Researcher: The target is a STAS domain-containing protein from Moritella, possibly just one domain of it: MEQSPITMELGEKIDITAIATLKTTLAQLPINAEPQLLDASHVTHIDSASCQLFYAYAQHLAIHNTTLVFLSPSDKFMAVVKALGFDTDFNYASM

The starting binder is a nanobody, numbered sequentially along its chain: QVQLVETGGGLVQAGGSLRLSCAASGRTVSALAMAWFRQAPGTEREFVALILRRGYTNYADSVKGRFVISRDNDKNMAYLQMNSLKSEDTAIYYCGASDGKGGFVSYLPETYDYWGQGTQVTVSS

Folding the sequences together gives this model.
Amino acid sequence: MEQSPITMELGEKIDITAIATLKTTLAQLPINAEPQLLDASHVTHIDSASCQLFYAYAQHLAIHNTTLVFLSPSDKFMAVVKALGFDTDFNYASM
Amino acid sequence: QVQLVETGGGLVQAGGSLRLSCAASGRTVSALAMAWFRQAPGTEREFVALILRRGYTNYADSVKGRFVISRDNDKNMAYLQMNSLKSEDTAIYYCGASDGKGGFVSYLPETYDYWGQGTQVTVSS
């Protein structure tokens, strides 16, 4: 079994100031049968706009029969995602 | 502020090997996500390889199996070992880095905040 490579490493602060670049980058990622793996282990701040963008991307991937997976999400990442109501909309894994 | 200086470029015959070095200052390389990009005349800067802060690596399909990215925390260096070189590998090679304080890093050059000046690699047939 081949392990999918990490697609992206999220920085400490993911908020509206990074949204345009994040949207452009996600749109350019190849979509194949393998999951899109995003390392969320360093995140200390994420806002609602960023969560909404990730949700839209996850739905886009689902149309193409693949998934978005947050790797080793930090406690801060999970606390915000849960508080905003997105926690059951995303997939998570440890690495 | 992070400063990056590439060395190790040069002229090499097809099938040969080179190791590029990227000396970092201002920050330890273990706290940086780092990548190598390259640019041939008339083209855009192309992703080659990355190494994330937790040590995970990824490669462009065109170099996978031939190139190896690594880092040495003691010397505060990142490296690109280039084997089985082809004429298509001729380019200026750039080292890029992000300290991860904001945004993200991927295989797009605009996701990296710091850049070296580049080092020329020329592969002759």

Modeller: All structures and effects on binding here are model predictions, with nothing measured by assay.

Researcher: The first trial pairs S106D with Y107R in the binder's CDR3. S106 grazes target T7 and T25, while Y107 rests against L29 and P30. Is this variant predicted to bind more poorly than the start?

Modeller: Yes, far more poorly. No reliable complex emerges, so the start remains the reference. Two new charges may sit badly on this uncharged patch, but neither can be singled out.

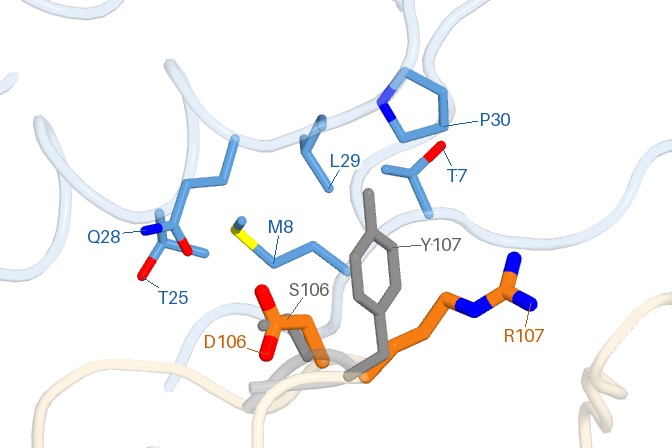
S106D and Y107R near target T7, T25, L29 and P30, with old side chains gray, new ones orange and target residues blue. Throughout, dashed lines are the polar contacts of just the one model drawn; the text follows the consensus of the predictions, so the two can differ.

Researcher: L52F changes a CDR2 leucine that contacts target I6 and E9. Which is predicted to bind more tightly, variant or reference?

Modeller: The variant, which becomes the reference. F52 keeps both contacts and also reaches target M8, so the larger ring probably covers this hydrophobic stretch better.

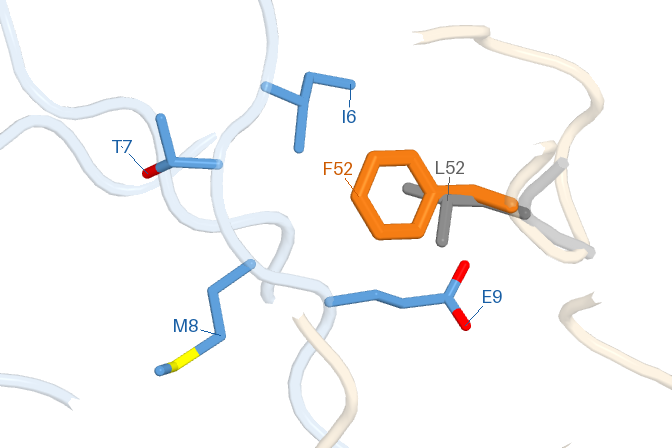
L52F beside target I6, M8 and E9.

Researcher: In CDR2, R53 forms salt bridges with target E9 and E12 and touches H42. R54 pairs with D39 and hydrogen-bonds to S41, S72 and the M95 backbone. What is the predicted verdict on R53F with R54K?

Modeller: Much looser. F53 loses both salt bridges and H42. K54 holds D39 and S41 but drops the other bonds. This acidic, polar patch seems to suit arginine's charge and multiple donors, though the two effects are mixed.

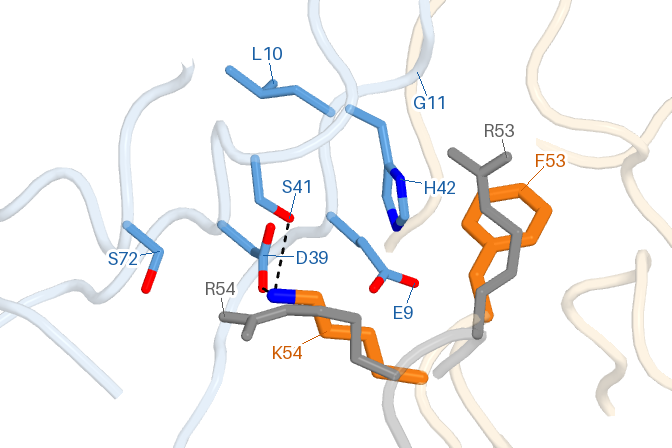
R53F and R54K near target E9, D39, S41 and H42.

Researcher: CDR3's F104 nestles among target M8, L10, T21, L22 and T25. Is F104Y expected to be a poorer binder?

Modeller: Yes, poorer. Tyrosine keeps those contacts and adds hydrogen bonds to T25 and the T21 backbone. They may not repay the cost of taking a hydroxyl out of water into a largely hydrophobic pocket.

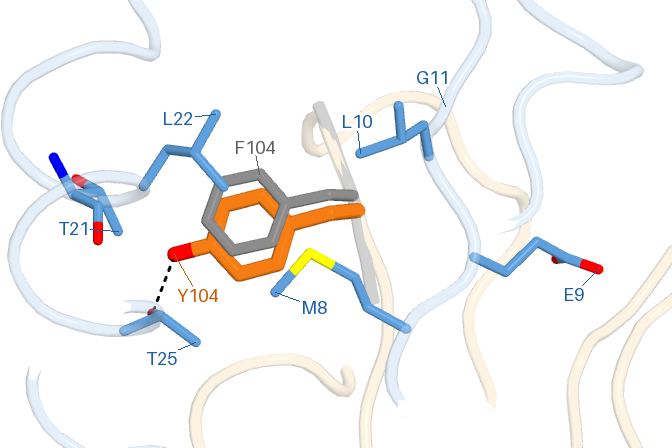
F104Y among target M8, L10, T21, L22 and T25.

Researcher: Now F104L, in that pocket, comes with S106M. In the reference, S106 bonds to the target's T7 backbone and touches M8. Which does the model favor?

Modeller: The reference, by a wide margin. L104 loses L10 and T21, while M106 contacts M8, T25 and L29 but gives up the hydrogen bond. The extra packing apparently cannot offset the losses.

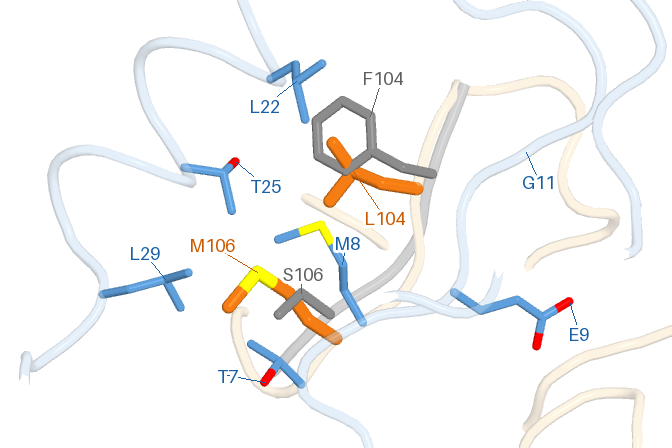
F104L and S106M near target T7, M8, L22, T25 and L29.

Researcher: R53H replaces the arginine that pairs with target E9 and E12. Is predicted binding tighter, looser or the same?

Modeller: Looser. Histidine hydrogen-bonds to E9 and still touches H42, but both salt bridges go. Like the earlier phenylalanine, it probably lacks the charge these glutamates favor.

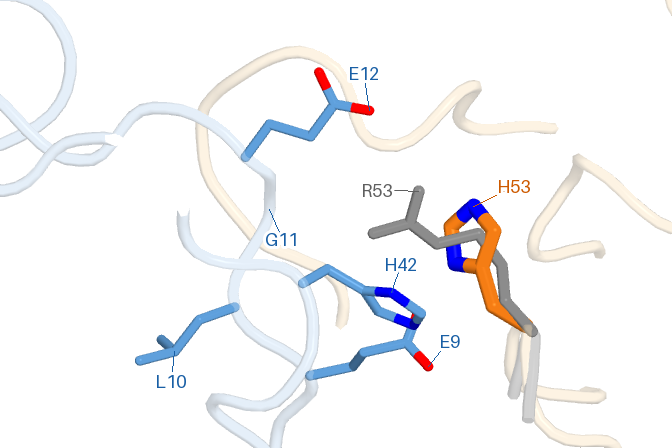
R53H beside target E9, E12 and H42.

Researcher: F104N changes the ring lying between target M8, L10 and the T21 to T25 helix segment. Is it a poorer binder in the model?

Modeller: Yes, much poorer. Asparagine keeps M8 and L10 and bonds to the G11 backbone, but loses the helix contacts. It is probably too short and polar for this pocket.

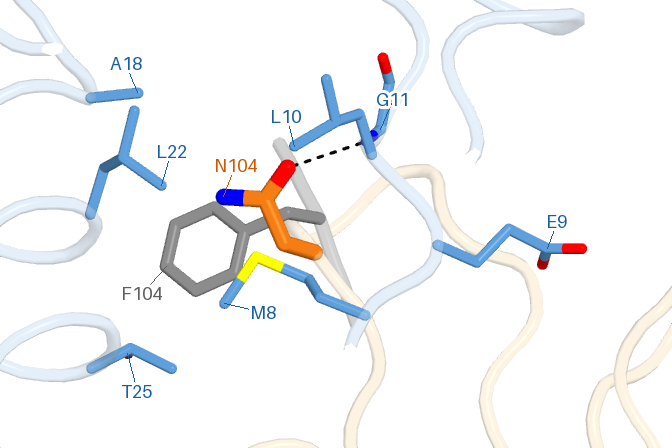
F104N near target M8, L10, G11, L22 and T25.

Researcher: A33, in CDR1, only brushes target E9. Is A33N or the reference predicted to hold more tightly?

Modeller: The reference. N33 hydrogen-bonds to E9, but binder R53 loses its backbone bond and packing there, plus its E12 salt bridge. Although binder K101 picks up E12, the asparagine seems to disturb a better arrangement.

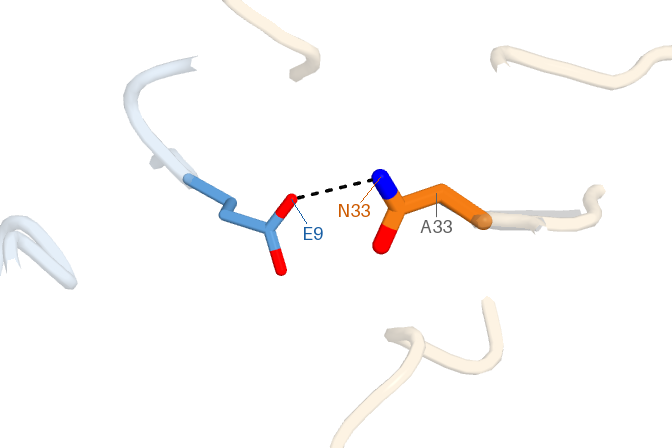
A33N beside target E9.

Researcher: What is the predicted verdict on F104L alone, replacing the ring in the M8 and L22 pocket?

Modeller: Looser. Leucine touches the same target residues, so those contacts don't explain it, though the flat ring may fill the space better. The drop is smaller than with S106M included, suggesting methionine added to that loss.

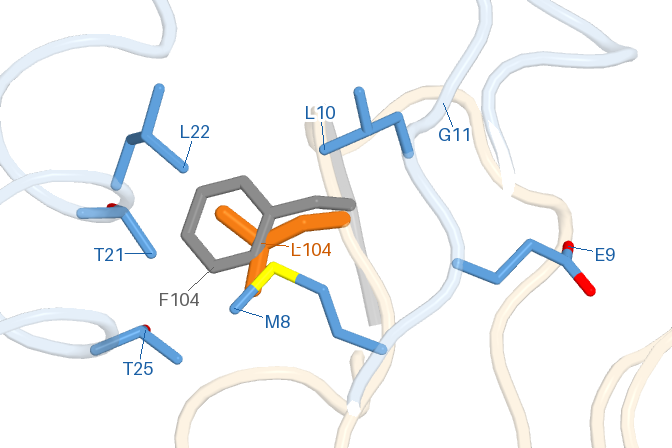
F104L among target M8, L10, T21, L22 and T25.

Researcher: CDR2's Y56 lies against target I6 and M95, bonding to the latter's backbone. CDR3's V105 touches E9 and pairs with its backbone. Is Y56W with V105F predicted to bind more poorly?

Modeller: Yes, far more poorly, with no dependable binding arrangement. Either larger ring might crowd the interface, but this trial cannot say which.

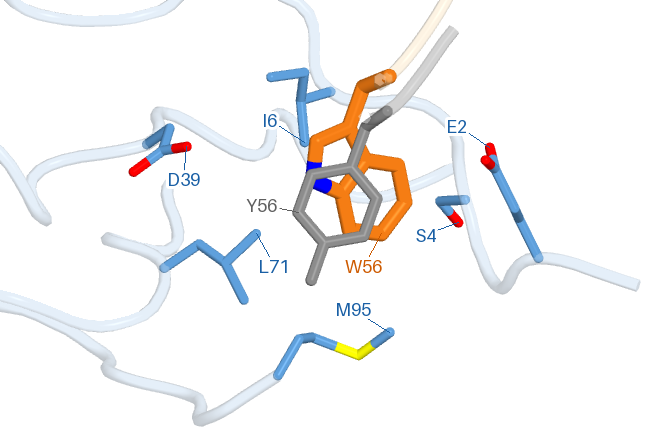
Y56W near target S4, I6, D39 and M95.

Researcher: G102S and L108R come together in CDR3. G102 skims target A18, and L108 leans on T25 and Q28. Does the variant or the reference have the tighter predicted binding?

Modeller: The variant, so both changes carry forward. S102 contacts target K13, binder K101 and G103 gain backbone bonds to K13, and R108 hydrogen-bonds to T25 and Q28. A better-seated loop and bonds to the polar helix face could each contribute.

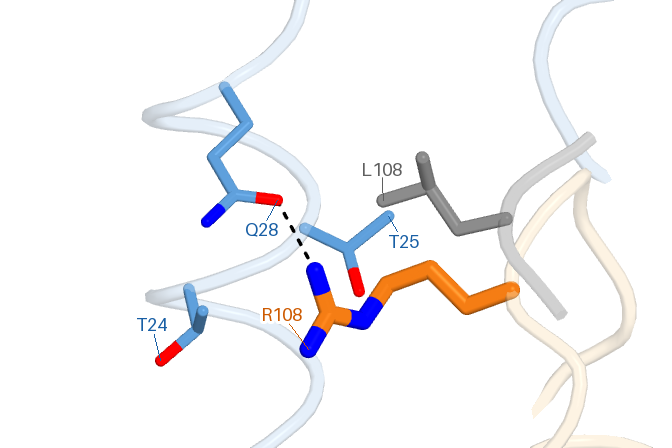
L108R beside target T24, T25 and Q28.

Researcher: S106 now only grazes target T7, M8 and T25. What is the predicted verdict on S106T?

Modeller: About the same, so serine stays. Threonine bonds to the T7 backbone and packs against M8, while binder R108 loses its bond to T25. The gains and loss may cancel.

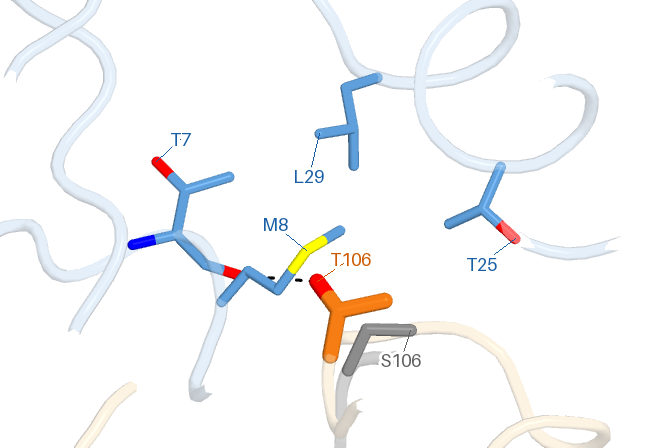
S106T near target T7, M8 and T25.

Researcher: CDR3's G100 pairs backbone to backbone with target E12. Is G100Q expected to be a poorer binder?

Modeller: Yes, poorer. Glutamine bonds to E9, but the E12 pairing disappears, as does binder K101's bond to K13. Glycine's flexibility may let the loop follow the target backbone.

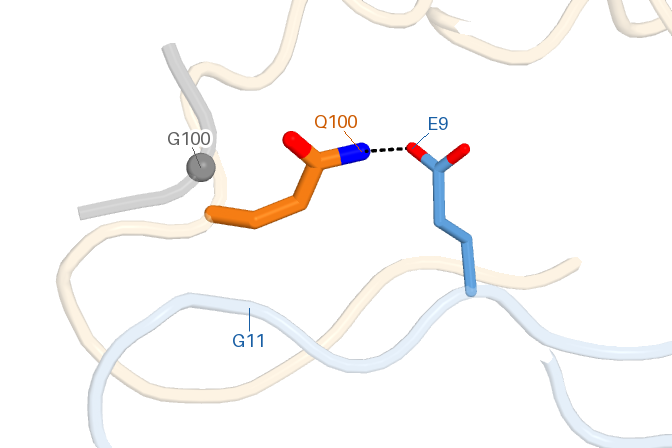
G100Q near target E9 and G11.

Researcher: Y56L changes the tyrosine touching target I6 and M95. Which binds more tightly in the prediction?

Modeller: The reference. Leucine keeps only I6, and binder R54 loses H42 and its bond to the M95 backbone, though it now packs against M95. Tyrosine's reach probably helps span this site.

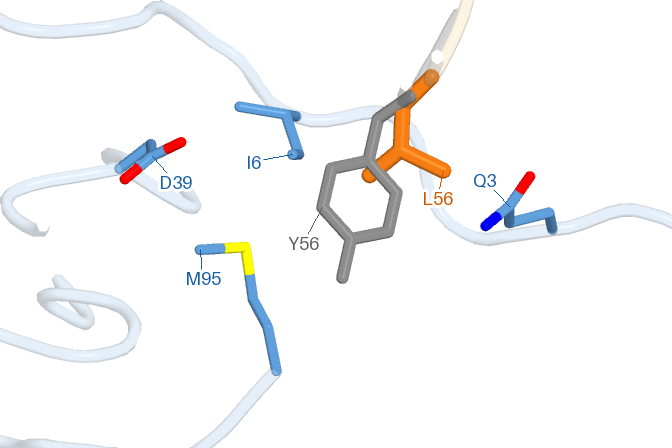
Y56L near target I6, D39 and M95.

Researcher: G103 makes backbone bonds with target G11 and K13, and R108 bonds to T25 and Q28. What is the predicted verdict on G103H with R108I?

Modeller: Looser. H103 keeps the G11 pairing, bonds to the K13 backbone and touches A18, but binder K101 loses its K13 bond. I108 merely contacts Q28. Either a shifted loop or the lost helix bonds could be responsible.

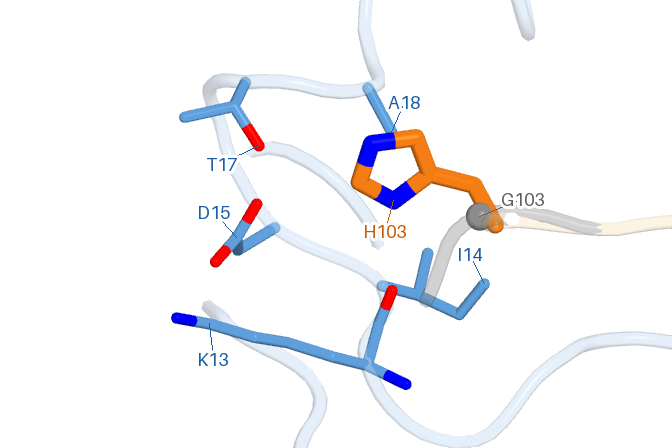
G103H near target K13, I14 and A18.

Researcher: CDR3's T111 makes slight contact with target T21. Is T111Y predicted to bind more poorly?

Modeller: Yes, far more poorly, and the binder cannot be placed with confidence. The ring might crowd the helix or reshape CDR3, but there are no contacts to show it.

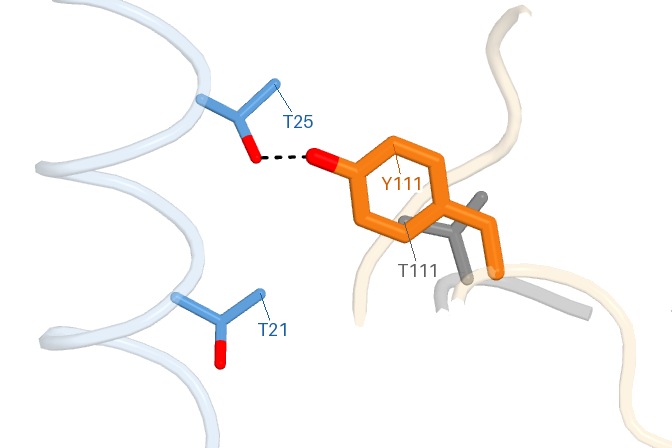
T111Y near target T21 and T25.

Researcher: R108Y replaces the arginine bonded to target T25 and Q28. Which does the model expect to bind more tightly?

Modeller: The variant, which becomes the reference. Tyrosine lies against both residues and bonds to the Q28 backbone, so combining a broad ring with a polar tip probably suits this surface. Binder R54, T57 and N58 also gain contacts, although R53 loses its E9 salt bridge.

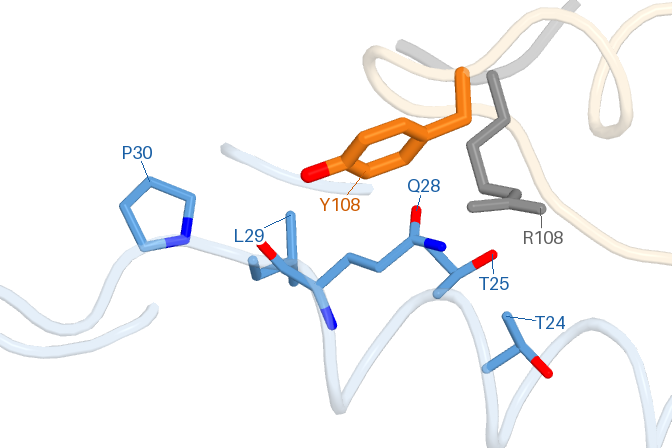
R108Y beside target T25, Q28 and L29.

Researcher: F52 sits against target I6, M8 and E9. With F52H, is predicted binding tighter, looser or the same?

Modeller: Much looser, with no trustworthy complex. Leucine and phenylalanine both fit here, so histidine's polarity is the likely problem.

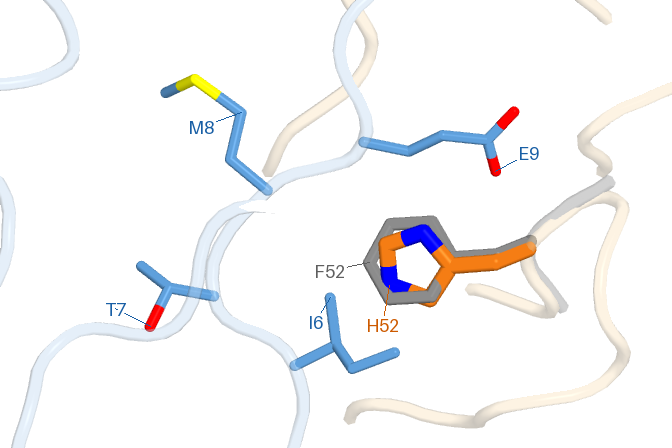
F52H beside target I6, M8 and E9.

Researcher: Which design is best overall?

Modeller: The one carrying L52F, G102S and, by way of arginine, L108Y. It has a confidently modelled interface and far better predicted binding than the start: QVQLVETGGGLVQAGGSLRLSCAASGRTVSALAMAWFRQAPGTEREFVALIFRRGYTNYADSVKGRFVISRDNDKNMAYLQMNSLKSEDTAIYYCGASDGKSGFVSYYPETYDYWGQGTQVTVSS

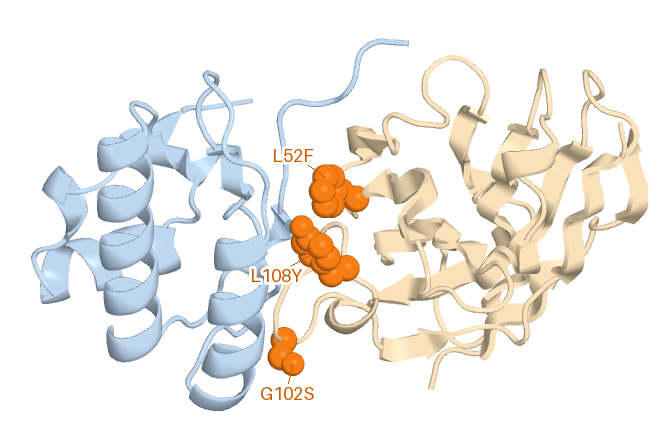
The whole final complex, with the target pale blue, the binder pale orange and side chains that differ from the start as orange spheres.

Researcher: What does this target want from a binder?

Modeller: The predictions favor phenylalanine at two binder positions: 104, in the pocket lined by target M8, L10 and L22, and 52, against I6 and M8. They favor arginines at 53 and 54 facing target E9, E12 and D39, though 54 is never changed alone. Tyrosine suits 56, spanning I6 and M95, and 108, along the helix at T25 and Q28.

Binder G100, K101, G103 and V105 pair with the target backbone between E9 and K13, which argues for preserving that loop's shape. Serine or threonine serves at 106. The predictions disfavor polar groups at 52 and 104, leucine at 56 or 104, histidine at 53, tyrosine at 111, and new hydrogen bonds that displace existing ones, as at 33 and 100.